User: The target is the HAD-IA family hydrolase from Eubacteriales Family XIII. Incertae Sedis.

Target sequence: MKKKHIIFDFDGTIFDSNRVIVASWQEVFRHYTGKEGRVEDIYHTFGETIRYTVKKFFPQANVDEAVQIYRNYQQAHYDGMVGLFDGTREMMDRMVEGGHTLSVVTSRTKVTTLNYMKELGIRDYFDVLITCDDTDKHKPDPTPLRMALEELSAKPEDAIMLGDTKFDIGCCNNAGVDSILVGWSHDIDENELKELGFRPTYRVETPADVLKLI

Starting minibinder: RKLTEEEIEVLAKAYKILIRIAENKIERAESGKYNKSPRARENFREQLEHLISLLERLREILKKAS

The two are predicted to dock like this:
Amino acid sequence: MKKKHIIFDFDGTIFDSNRVIVASWQEVFRHYTGKEGRVEDIYHTFGETIRYTVKKFFPQANVDEAVQIYRNYQQAHYDGMVGLFDGTREMMDRMVEGGHTLSVVTSRTKVTTLNYMKELGIRDYFDVLITCDDTDKHKPDPTPLRMALEELSAKPEDAIMLGDTKFDIGCCNNAGVDSILVGWSHDIDENELKELGFRPTYRVETPADVLKLI
Amino acid sequence: RKLTEEEIEVLAKAYKILIRIAENKIERAESGKYNKSPRARENFREQLEHLISLLERLREILKKAS
């Protein structure tokens, strides 16, 4: 066993929410601007908190109102748009059978994370859940990952984190934790990673390939 | 309620994974390698209570199907 503790981002890593997140932001754009935002601009926000992204895109808007529009749209339209990425449940089953601990560090809120985990039947896999509600210091700041390690009583070298965004990779770099950039989610701006000095330890194309690294 | 053989197999696999999850949690607690903070202790207790309840329900469903 190379890594005892496996840590996941949620959205875009194990939870396939990419479509509904894009659609939810486009609804917010329609509300404030009368037209959809560019999908590329929305992808660059993946991994941010909803409140941070609202302030960035709509600095003159009431943040609570914008967040409510986003959440209402997502709640009304998520059916048929979300699920686990193919192969991730089997991957997690193999990890459990191997004696690994599983945990989540996400920029999503606690309430919606738990609700989706319950709907997907995956709540019980995870020993530790750190959400945007647990700290004011968000990925790529290492704080949420360090909080998870503390709850696990884990050394950074005994953990590895899977993620799909620059925020996940930067968080791992800053915390001294090995990182896996998953290739099954969405395209990542490799030039931006290079410019930020964020370096994944590994890249994988499928969930099954993760099992070789742990 | 009538479960197919496929549904019984799916539930049996899920039951085995949930048992392994519970065993892994108990092993960590017994080893003393868990965080002693009130947050971590509350999370562990809630998770274990939920797992036990779920396992009892699944065991009963699978027993009736046999």

Reply: Every gain, loss or lack of effect described here, like every structure, is computed rather than measured.

User: What do A14F, K25R and N35S do together in the binder?

Reply: They are predicted to boost binding. On helix 1, R25 keeps the lysine's salt bridge to target D127 and adds hydrogen bonds to the target backbone at D124, Y125 and F126, as its broad guanidinium group allows. In the loop, S35 hydrogen-bonds to target E150 and gains a backbone link to E151, while F14 only grazes the target. No change can be credited alone, and all three carry forward.

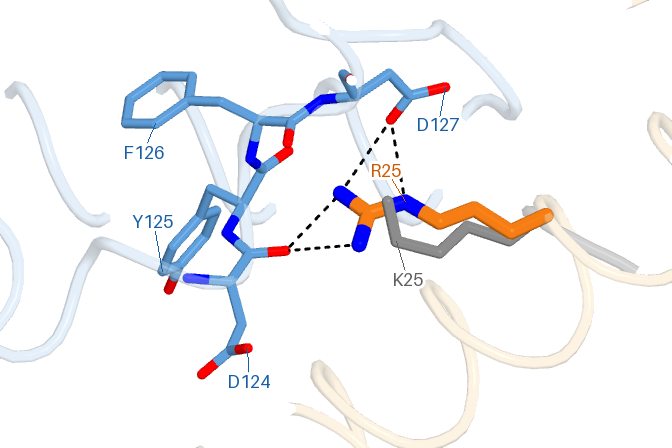
K25R beside target D124, Y125, F126 and D127, with the old side chain gray, the new one orange and target residues blue. These views use one predicted model apiece and draw its polar contacts as dashes; only those that persist from model to model count as bonds in the text.

User: What if R25 then becomes glutamine, R25Q?

Reply: Predicted binding is much weaker, and the binder has no reliable placement. Glutamine is shorter and uncharged, so it probably cannot replace arginine's hold on target D127 and the adjoining backbone. R25 stays.

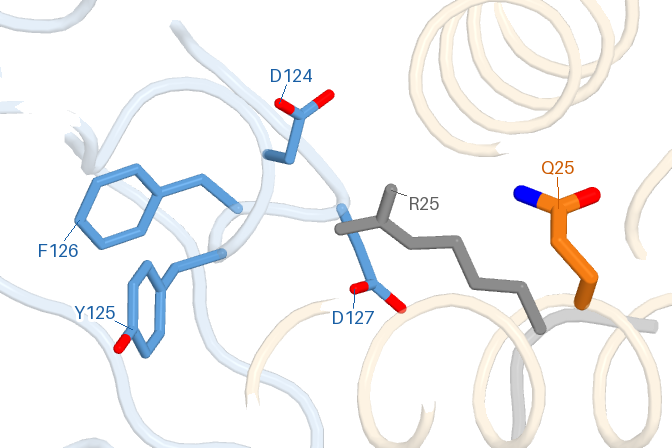
R25Q laid onto the earlier design's pose, near target D124 through D127.

User: How about R39K, on helix 2?

Reply: This is predicted to be neutral. R39 forms salt bridges with target D134 and E151, whereas lysine keeps only the one to D134. That suggests the link from this position to E151 is dispensable. The best design so far keeps R39.

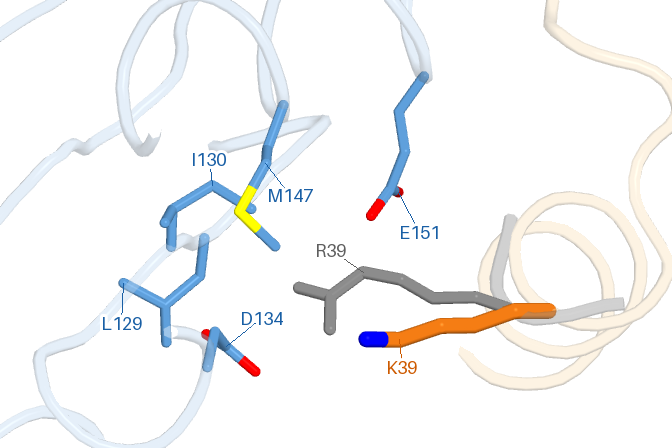
R39K with target residues including D134, M147 and E151.

User: What happens with R20W, Y34K and S35E?

Reply: The combination is computed to be highly unfavorable, leaving the bound arrangement uncertain. It replaces R20, which rests against target V96 and E97, and Y34, which hydrogen-bonds to target D127. It also puts an acid where S35 meets target E150 and E151. Repulsion there is plausible, though the effects cannot be separated.

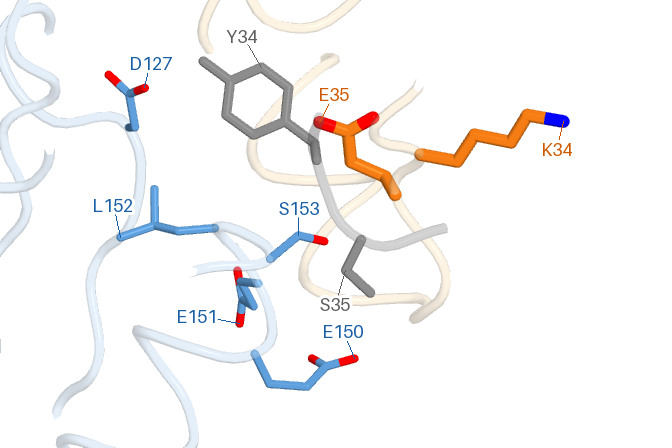
S35E and Y34K overlaid on the earlier pose, near target D127, E150 and E151.

User: And Y34K alongside I21M and L54M?

Reply: These are predicted to diminish binding sharply. M21 still lies against target V96 and Y125, and M54 skims target D124 as leucine does. K34, however, loses the tyrosine's contacts with target D127, and binder R25 and S35 each lose part of their backbone bonding to the target. The missing ring may matter, but this design does not isolate it.

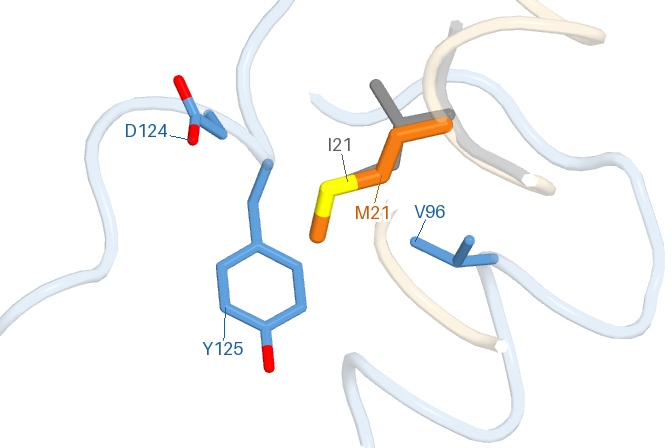
I21M beside target V96, D124 and Y125.

User: What does Y34R do by itself?

Reply: It is predicted to be strongly deleterious. Arginine gains a salt bridge to target D127 and a hydrogen bond to the E151 backbone, yet binder R25 loses its bond to target Y125, and binder S35 its backbone link to target E151. The tyrosine ring may seat the loop in a way that a flexible, charged chain cannot.

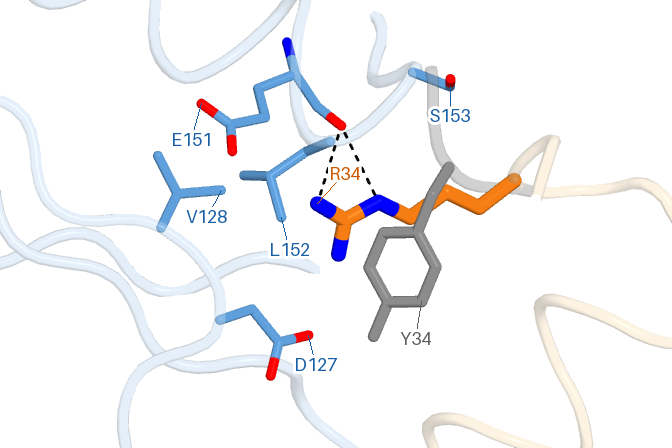
Y34R with target residues including D127, E151 and L152.

User: How does R25S fare?

Reply: Predicted binding is far weaker than for the best design so far. Serine makes no lasting contact, and the binder sits differently on the target. As with glutamine, the likely cause is losing the reach and charge that engage target D124 through D127.

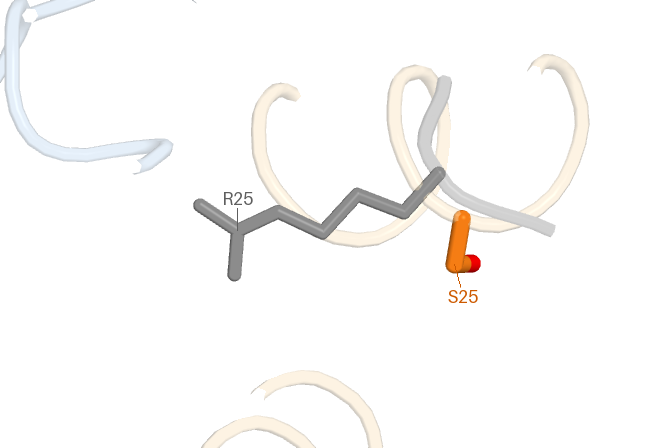
R25S with the old binder laid onto the new pose and no target residue close enough to draw.

User: What about K13H, I21L and R28Q, all on helix 1?

Reply: Together they are computed to be very unfavorable, and no dependable complex emerges. Removing K13's charge near target R94 might seem helpful. But I21 fits against target V96 and Y125, and R28 lies along target T101 while bonding to the L152 backbone. Disturbing either could outweigh any relief.

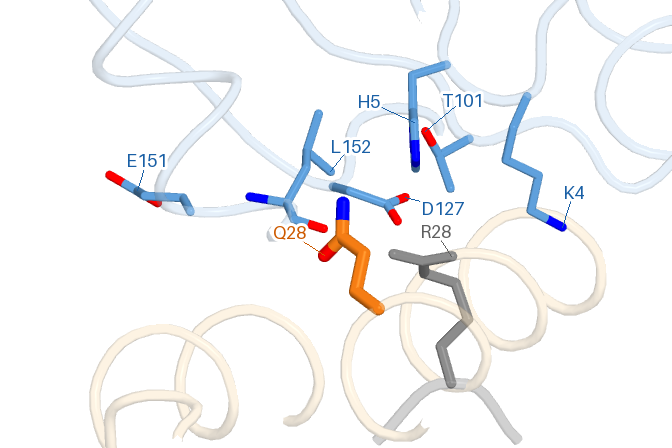
R28Q overlaid on the earlier pose, near target K4, T101 and L152.

User: What is the effect of K33S, in the loop?

Reply: It is predicted to diminish binding greatly, with the binder's position left unresolved. K33 only brushes target L152 and S153, so its contacts do not explain so large an effect.

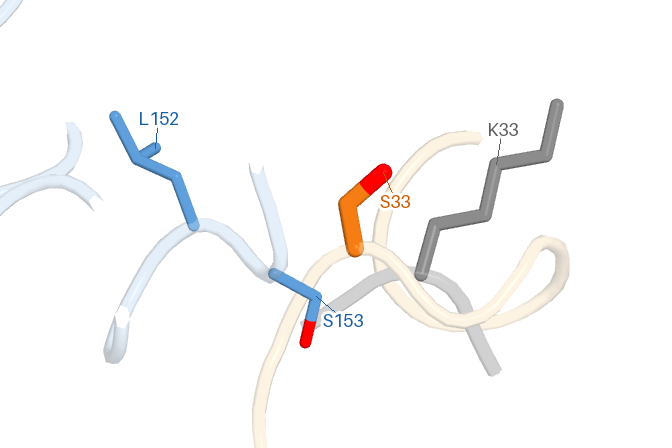
K33S laid onto the earlier pose, beside target L152 and S153.

User: And I17V, R25P and L54N together?

Reply: This design has much weaker predicted binding and no trustworthy bound structure. Valine trims a side chain nestled among target D93, V96, E97 and Y125, and asparagine makes position 54 polar. Proline removes R25's bonds and may distort helix 1. The earlier changes at 25 make it a suspect, though the others may contribute.

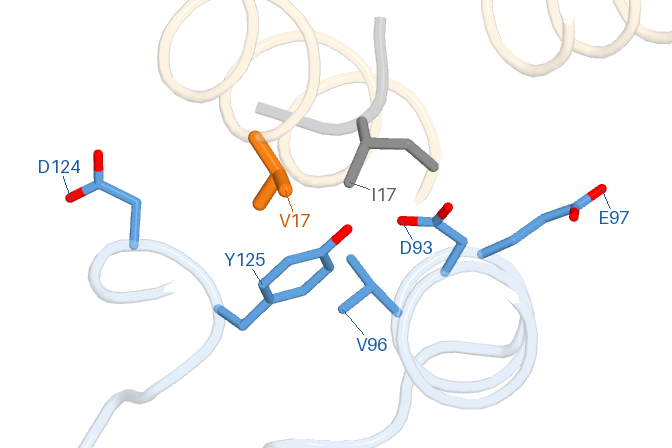
I17V with target residues including D93, V96, E97 and Y125.

User: What comes of S37A, N43V and L54M?

Reply: They are predicted to be highly deleterious. On helix 2, valine cannot make N43's hydrogen bond to target E151. The faint contacts of positions 37 and 54 vanish too, and binder R25 and S35 lose backbone bonds to target Y125 and E151, respectively. A loosened polar network is a possible cause, with no single change shown to be responsible.

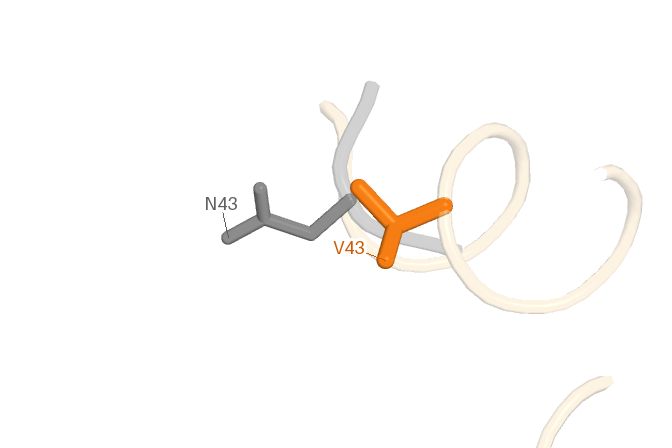
N43V with the old binder laid onto the new pose and no target residue near enough to draw.

User: How does L54K do alone?

Reply: It is computed to be strongly unfavorable. Leucine hardly reaches target D124, whereas lysine bonds to its backbone and forms a salt bridge with target D127. Meanwhile, binder N24 loses its hydrogen bond to target V96. These contacts do not readily explain the drop; perhaps leucine helps hold the binder's helices together.

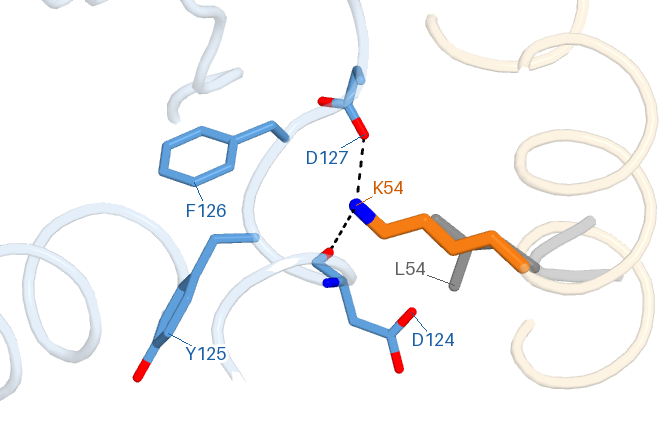
L54K near target D124 through D127, with the old binder laid onto the new pose.

User: What about N24R, on helix 1?

Reply: Predicted binding is stronger. Arginine trades the asparagine's bond to the target V96 backbone for one to the H100 backbone, lies along target H100 and T101, and forms a salt bridge with D127. Its length and charge appear to let it span this patch. N24R carries forward into the best design so far.

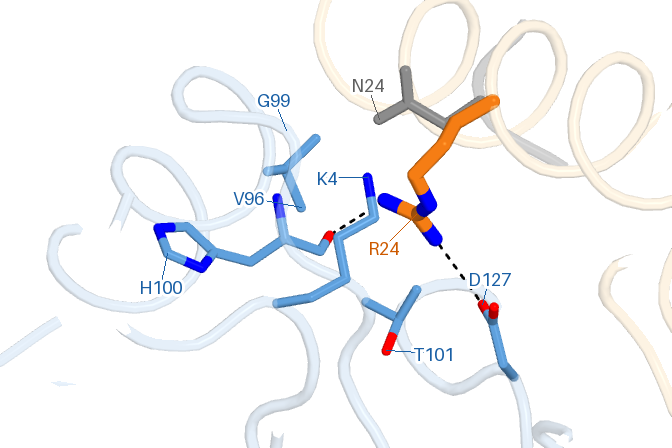
N24R with target residues including V96, H100, T101 and D127.

User: From there, what do R20I, K33E and R41I do?

Reply: They are predicted to diminish binding substantially. Position 20 shifts its contact from target E97 to V96, E33 lightly touches target K4 and S153, and position 41 still makes no stable contact. Elsewhere, binder R25 and Y34 lose hydrogen bonds to target Y125 and D127, respectively, so the harm may be indirect.

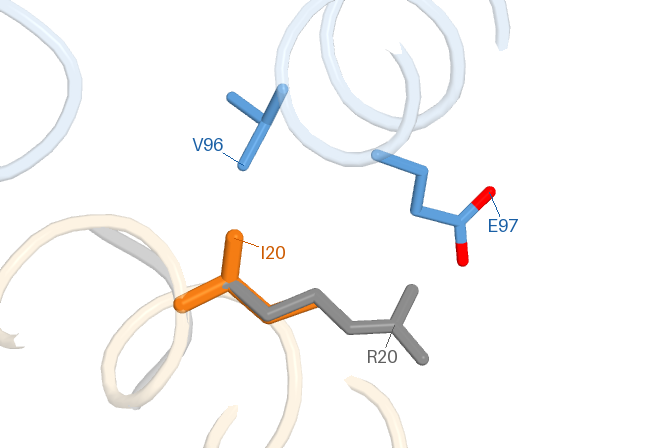
R20I beside target V96 and E97.

User: And K33E on its own?

Reply: It is predicted to be severely deleterious, and the binder cannot be placed with confidence. This change alone could therefore account for the previous result. K33's slight contacts with target L152 and S153 offer little explanation, but both serine and glutamate remove a positive charge that may complement the acidic surface nearby.

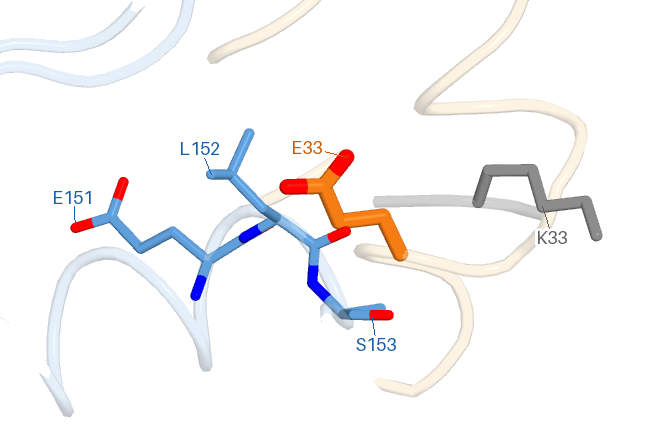
K33E overlaid on the earlier pose, near target E151, L152 and S153.

User: Which design is best overall, and what does this target want?

Reply: The best carries A14F, N24R, K25R and N35S. Its predicted binding is far stronger than the starting design's, and its interface is modelled with confidence.

Final sequence: RKLTEEEIEVLAKFYKILIRIAERRIERAESGKYSKSPRARENFREQLEHLISLLERLREILKKAS

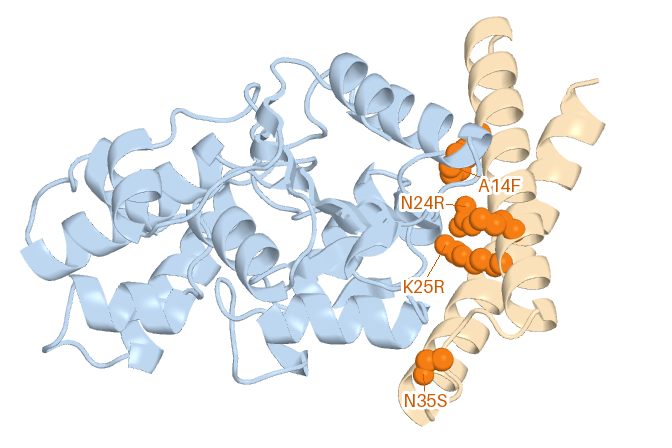
The whole final complex, with the target pale blue, the binder pale orange and side chains that differ from the start as orange spheres.

The predictions favor arginines at binder positions 24 and 25, long enough to pair with target D127 while bonding to nearby backbone. Beside them, hydrophobic I17 and I21 cover target V96 and Y125, F14 adds contact with Y125, and R28 reaches the target L152 backbone.

In the binder's loop, they favor lysine at 33, tyrosine at 34 against target D127, and a small polar serine at 35 against target E150 and E151. Helix 2 supplies hydrogen bonds through N43, Q47 and H50, and a positive charge at 39, where arginine and lysine serve about equally.

They argue against short or uncharged residues at 25, removing the positive charge at 33, and putting basic residues in place of Y34 or L54. Even on this acidic surface, a new salt bridge can come with weaker predicted binding when it replaces an aromatic or hydrophobic side chain.